The target is an HTH marR-type domain-containing protein from Chloroflexota, or possibly one domain of it: MSSDSTSFSESSRRAFGQIIHLSMRNFWHFTREQGLSMAQIIALRQLYHQGEAGGCSVSHIGERLGVTNAAVSQSLDKLVHQGLVERKENPHDRRSKQISLTLEGEKMLKKSMRVQRSWIDELSTKLSVEEQAQIESAFRLLSKKINEME

The starting binder is a 72-residue minibinder: GLRRQKRGVEASIRVVQAKAKVARDARARVEARGNGPEVRKEVARIERVEFPLAFTLMLLLERLHELEQALA

This is the structural model for those sequences.
Amino acid sequence: MSSDSTSFSESSRRAFGQIIHLSMRNFWHFTREQGLSMAQIIALRQLYHQGEAGGCSVSHIGERLGVTNAAVSQSLDKLVHQGLVERKENPHDRRSKQISLTLEGEKMLKKSMRVQRSWIDELSTKLSVEEQAQIESAFRLLSKKINEME
Amino acid sequence: GLRRQKRGVEASIRVVQAKAKVARDARARVEARGNGPEVRKEVARIERVEFPLAFTLMLLLERLHELEQALA
């Protein structure tokens, strides 16, 4: 039992470290290629998750990023000039503008998420159908067990 | 349950935000000295610490979003 647990634990930590490294490396390279700051790409990801349901306010973005409203506004001005976000008056609060993605912002962000995960696509070309099935079954079991812990 | 997980994620966000602010402020102080090769080298060193924190914050914020949807 304990030697099996030690082997599983060590292998799991190694695999997760590799996955995180690949994802983070790809994300870093993409962000630099686009000329975006780390705060800017995170703000765009927040807007994506808010969806079409009205965008979000400068205050909400600031709270999520842990920065002042002034710093958020300055970063958003640059994103507006790049055509990635737009500002609209909030009809219920004129002091608070609604921020949403443009079509170009959404396209760029979808590309960012694909790039972040691209190592998975590359890996799949190196696996047999049987190996893919084995790994897929393992991930399904892992997800099920993690959900039972919640 | 989900509410406990959300509180944990929120606590982690606060910690990462604080650490990211420290790195961000340090980078800004170095950048205020100019654009020379030594400044760019030091900025790069700070960015190697700052980027993993920003990436972690991004992941935590996405998890928070998932938890908020599940609790809605």

The site is mostly helical. Target residues M24, F27, W28, M38 and I42 form a hydrophobic surface, bordered by polar S23, R45, H49 and R64. The binder lays its second helix across it, with F51, F55 and M58 on the hydrophobic part and E62 and E68 forming salt bridges to target R45 and R64. From the first helix, binder Q17 hydrogen-bonds to the target backbone at E63 and R64.

All structures and effects here come from computational prediction of the interface, not from measurement. Each design is compared with the parent sequence, the best one up to that point, and every mutation is in the binder.

Q: Is the V39P variant predicted to retain less affinity for the target than the parent sequence?

A: No, it is predicted to retain about the same. Position 39 lies in the second helix, and neither valine nor proline makes lasting contact with the target. Proline often disrupts helices, but appears tolerated here. The parent sequence stays.

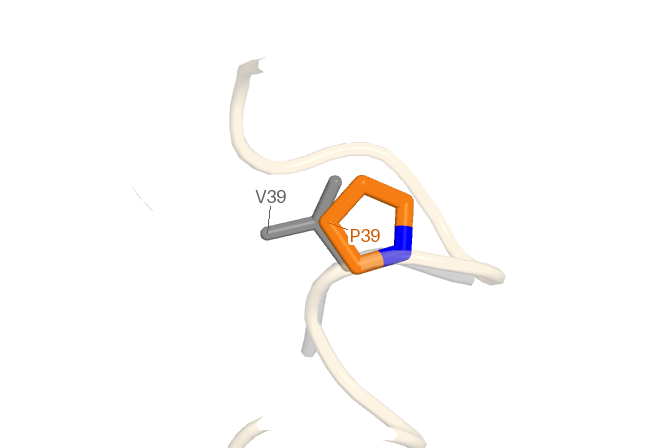
V39P, with the old binder laid onto the new pose and no target residue near enough to draw; close-ups show the old side chain gray, the new one orange and target residues blue. In every panel, a dashed line is a polar contact in that particular model; the description keeps to bonds found in a majority of the models.

Q: Is predicted binding preserved in the L59V variant?

A: Yes, predicted binding is essentially preserved. Binder L59, in the second helix, only grazes target Q116, and the shorter valine has no consistent partner. So faint a contact probably contributes little. The mutation is not kept.

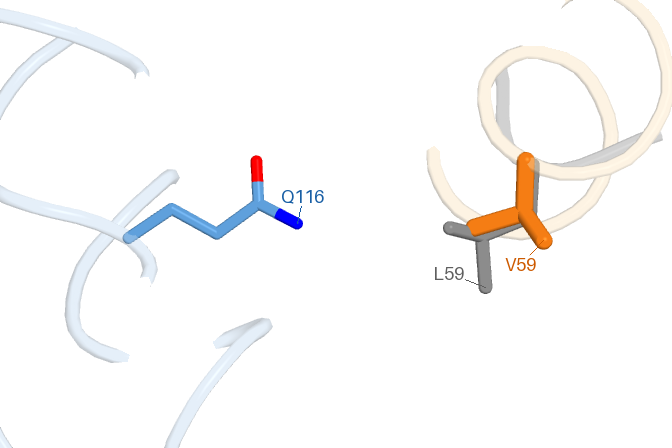
L59V with target Q116.

Q: Are R24H and F55Y together worth making?

A: Probably not; binding is predicted to fall. In the parent sequence, R24 on the first helix brushes target loop residues G66 and V67, while F55 on the second rests against target S23, M24, F27 and Q116. The variant cannot be placed reliably on the target, so its contacts offer no explanation. Neither mutation can be blamed individually, and both are dropped.

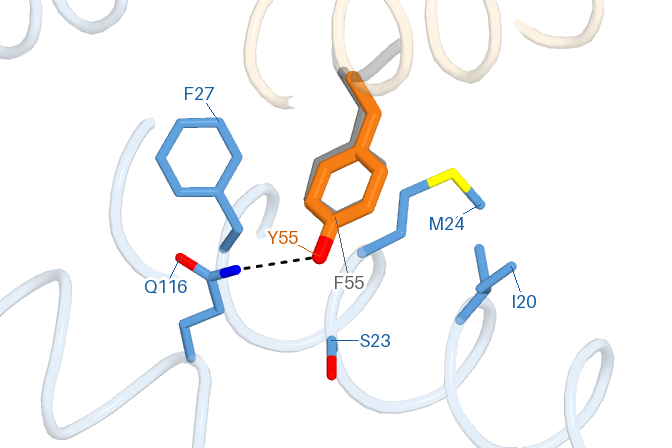
F55Y with target I20, S23, M24, F27 and Q116.

Q: Does the A54G variant bind more tightly than the parent sequence in the prediction?

A: Yes, it is predicted to bind more tightly. Binder A54, in the second helix, presses against target M38, whereas glycine only skims M38 and I42. Its neighbors gain: binder L57 reaches target I42, M58 reaches target M38, and H65 hydrogen-bonds to target H49, although L61 loses target Q46.

Glycine usually costs helix stability, but removing the methyl group may let this helix settle closer to the hydrophobic surface. This design becomes the parent sequence.

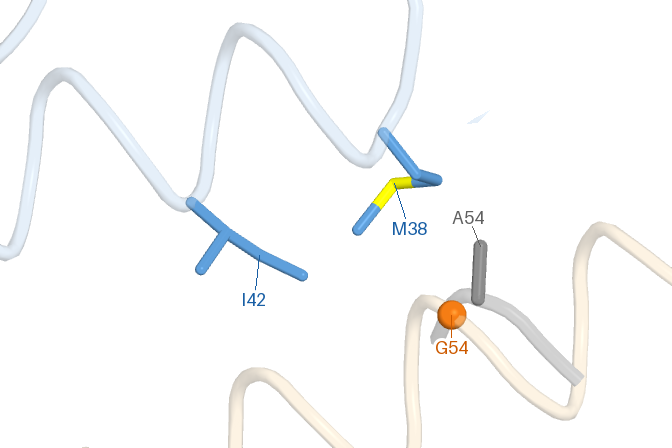
A54G with target M38 and I42.

Q: Tighter or looser predicted binding after L64Y?

A: Much looser, by prediction. Binder L64, late in the second helix, has only marginal contact with target R64, yet the tyrosine variant yields no dependable binding arrangement. The large ring might crowd the interface or disturb the binder's own helices, but the contacts do not settle this. Leucine stays.

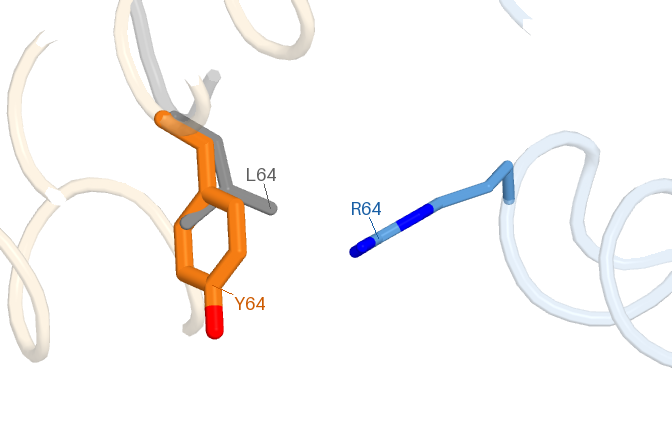
L64Y, laid onto the earlier design's pose, with target R64.

Q: Is predicted binding impaired by E62H?

A: Yes, it is predicted to be severely impaired. Binder E62, in the second helix, forms a salt bridge with target R45 and both touches and hydrogen-bonds to target H49. With histidine, the binder's placement becomes uncertain. Histidine is mostly neutral and cannot replace a carboxylate opposite arginine, which plausibly explains the loss. The mutation is rejected.

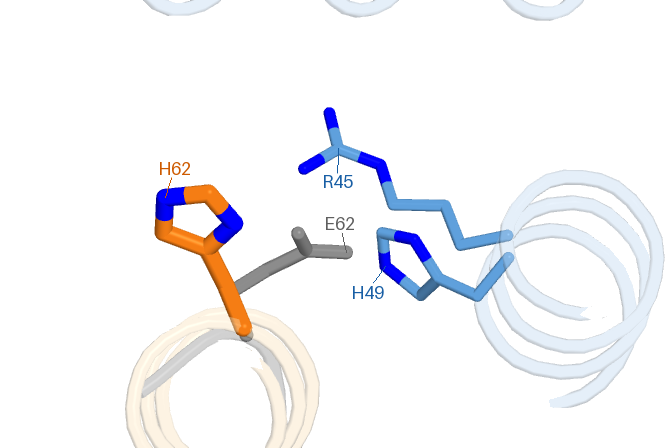
E62H, laid onto the earlier design's pose, with target R45 and H49.

Q: With G54 now in place, is the V39P variant predicted to retain less affinity than the parent sequence?

A: No, its predicted affinity is again about the same. Position 39 stays clear of the target with either side chain, so the interface appears indifferent to the swap. Valine remains.

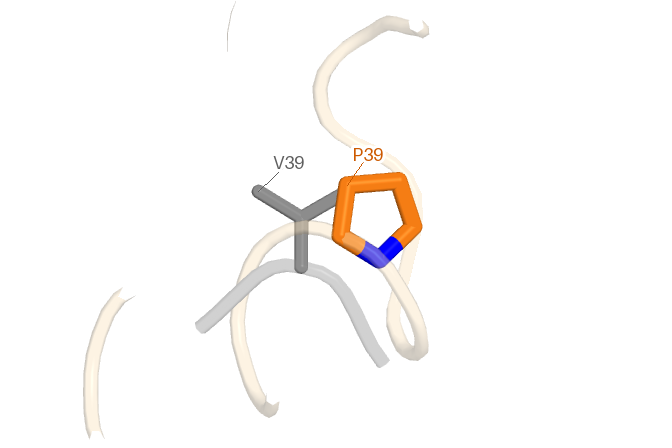
V39P, with no target residue close enough to be drawn.

Q: Is predicted binding preserved in the E62Q variant?

A: No, predicted binding is greatly reduced. In place of the glutamate's links to target R45 and H49, the prediction offers no trustworthy arrangement. Glutamine has nearly the same size and can still hydrogen-bond, but lacks the negative charge. That points to the charge as the feature that matters, and the parent sequence is unchanged.

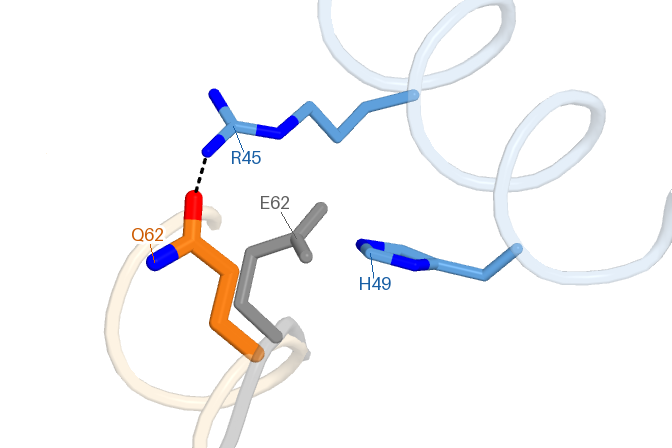
E62Q with target R45 and H49.

Q: Is F51H worth making?

A: Probably not; a drop in binding is predicted. Binder F51, in the second helix, nestles among target F27, W28 and M38, while histidine keeps only W28. Binder L57 also loses target I42, and M58 loses target M38. Binder L61 regains target Q46, and the hydrogen bond from H65 shifts to the backbone of target H49.

A smaller, more polar ring seems a poor match for this oily patch, and the effect spreads along the helix. Phenylalanine stays.

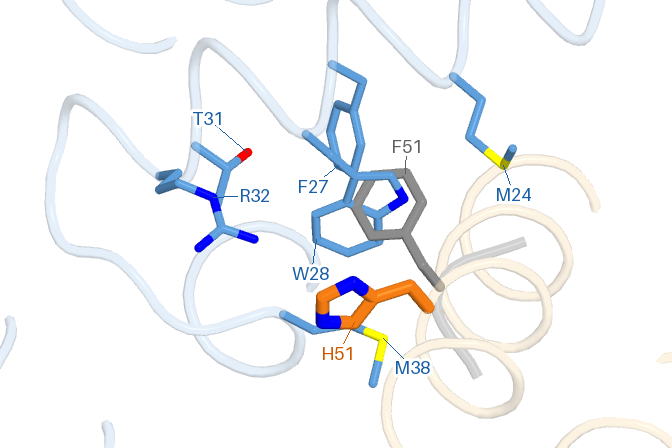
F51H with target M24, F27, W28, T31, R32 and M38.

Q: Does the variant with F55Y and E62D bind more tightly than the parent sequence in the prediction?

A: Yes, tighter binding is predicted. Binder Y55 keeps the phenylalanine's contacts with target S23, M24 and F27 and adds a hydrogen bond to S23. The shorter D62 holds the salt bridge to target R45 but lets go of target H49, and binder H65 loses its hydrogen bond to H49 too.

Tyrosine plausibly suits a spot where hydrophobic surface meets a serine, and aspartate preserves the charge, but the credit cannot be divided between them. F55Y fared worse alongside R24H and before A54G, so its context may matter. Both mutations enter the parent sequence.

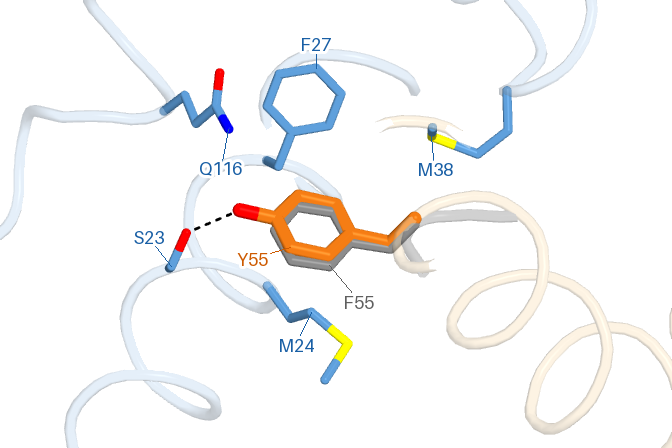
F55Y with target S23, M24, F27, M38 and Q116.

Q: Tighter or looser predicted binding after A20Q?

A: Neither, really; predicted binding holds level. Binder A20, in the first helix, has no regular contact with the target. The longer glutamine just reaches target L65, while binder L57 loses its contact with that same residue, so the two changes may offset each other. The mutation is not carried forward.

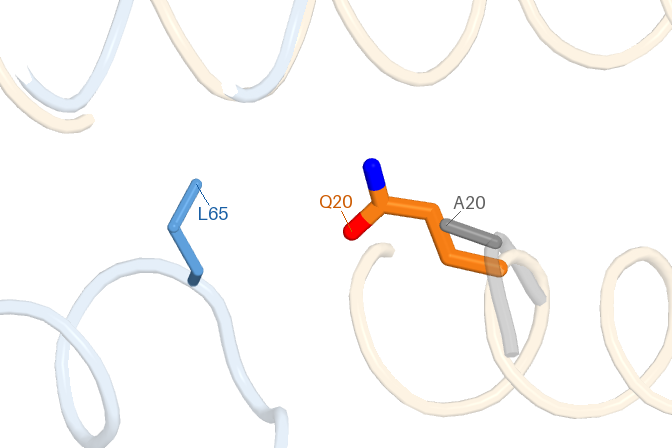
A20Q with target L65.

Q: Is predicted binding impaired by D62Y?

A: Yes, a large loss is predicted. The salt bridge from binder D62 to target R45 disappears, and the binder sits differently, with Y62 against target M24, W28 and M38. These hydrophobic contacts belong to another, poorer arrangement. As with histidine and glutamine, removing the negative charge appears to unseat the helix. Aspartate stays.

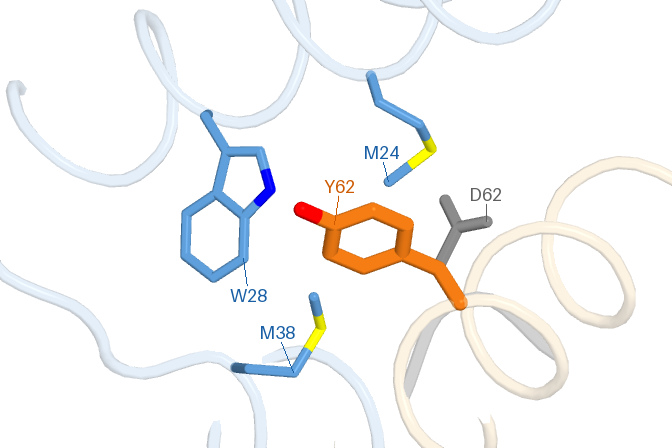
D62Y, with the old binder laid onto the new pose, and target M24, W28 and M38.

Q: Is the variant with R24E and H65Q predicted to retain less affinity than the parent sequence?

A: Yes, it is predicted to retain far less. In the parent sequence, binder R24 hydrogen-bonds to the backbone of target G66, and binder H65 leans on target H49. The variant has no clear placement. Glutamate cannot donate that hydrogen bond and glutamine lacks histidine's ring, but either mutation or both could be responsible. Neither is kept.

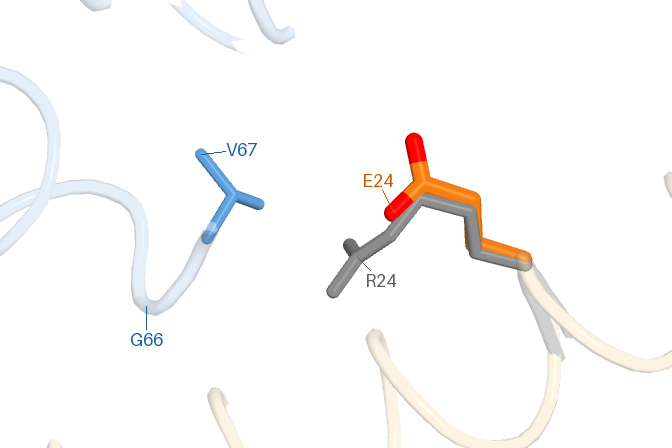
R24E, laid onto the earlier design's pose, with target G66 and V67.

Q: Is predicted binding preserved in the P52M variant?

A: Predicted binding is preserved and improved. Position 52, in the second helix, contacts target M24 both before and after, and binder R24 loses its hydrogen bond to target G66, so the contacts alone do not explain the gain. Methionine may mold itself better to M24, and replacing proline restores a backbone NH that could steady the helix. This design becomes the parent sequence.

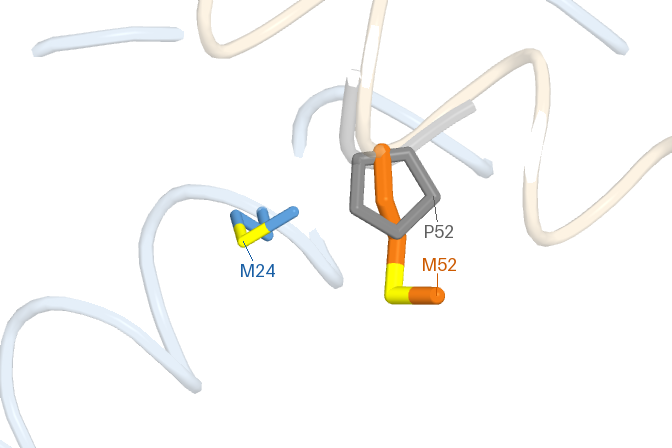
P52M with target M24.

Q: Is R24Y worth making?

A: Probably not; weaker binding is predicted. Binder R24 now only lightly touches target G66 and V67. Tyrosine makes no persistent contact, and binder L57 loses target L65. Every design replacing R24 has fared worse, though only this one isolates the position. Arginine's flexible, charged side chain may suit the loop's exposed backbone, but such slight contacts leave the reason uncertain. Arginine is retained.

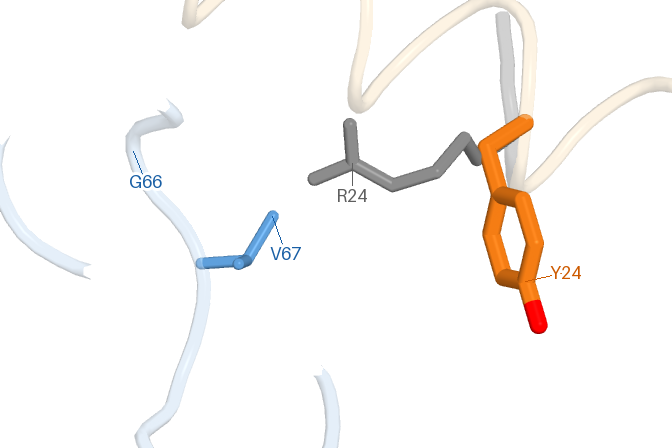
R24Y with target G66 and V67.

Q: Does the H65Y variant bind more tightly than the parent sequence in the prediction?

A: No, it is predicted to bind about as tightly. Near the end of the binder's second helix, histidine and tyrosine both lie against target H49, suggesting that either ring will serve. The parent sequence stands.

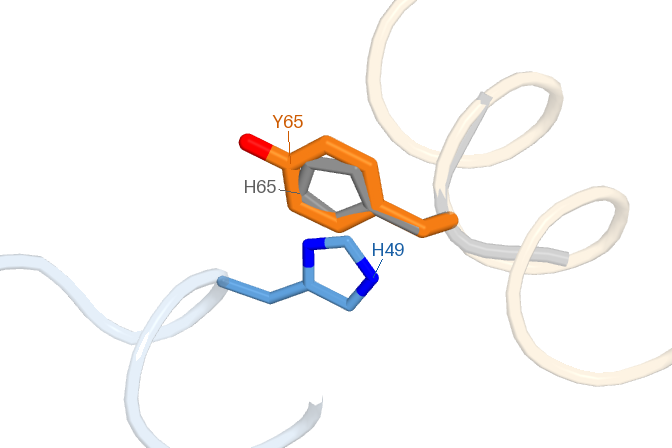
H65Y with target H49.

The best design overall carries P52M, A54G, F55Y and E62D. It has a confidently modelled interface and is predicted to bind far better than the starting binder: GLRRQKRGVEASIRVVQAKAKVARDARARVEARGNGPEVRKEVARIERVEFMLGYTLMLLLDRLHELEQALA

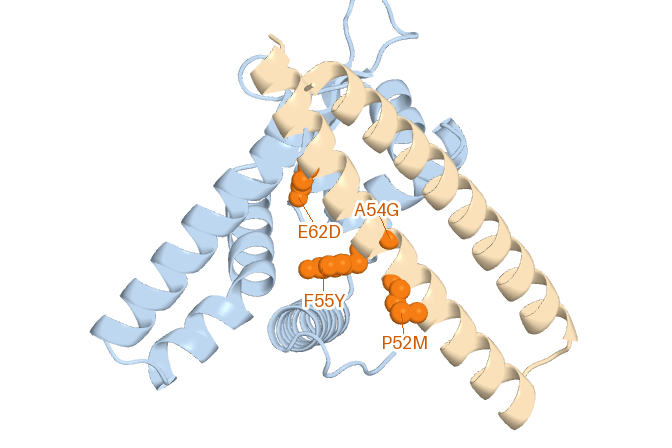
The whole final complex, with the target pale blue, the binder pale orange and the side chains that differ from the start as orange spheres.

For this target, the predictions favor a helix with a hydrophobic face and well-placed acidic side chains. Binder F51, M52, Y55, L57 and M58 cover target M24, F27, W28, M38, I42 and L65. Phenylalanine is favored over histidine at 51, methionine over proline at 52, and glycine over alanine at 54, where leaving room seems to help the neighbors. Tyrosine at 55 adds a hydrogen bond to target S23, though its gain is seen only together with E62D.

The clearest preference is for a negative charge at binder position 62, opposite target R45; in the final design, D62 also hydrogen-bonds to target H49. Either histidine or tyrosine at binder position 65 can rest against H49. Binder E68 pairs with target R64 and binder Q17 holds the nearby target backbone, though neither is tested by mutation.

The predictions argue against uncharged residues at binder position 62, tyrosine at 64 and giving up R24. The mutations tried at 20, 39 and 59, which have little or no contact with the target, leave predicted binding about where it was.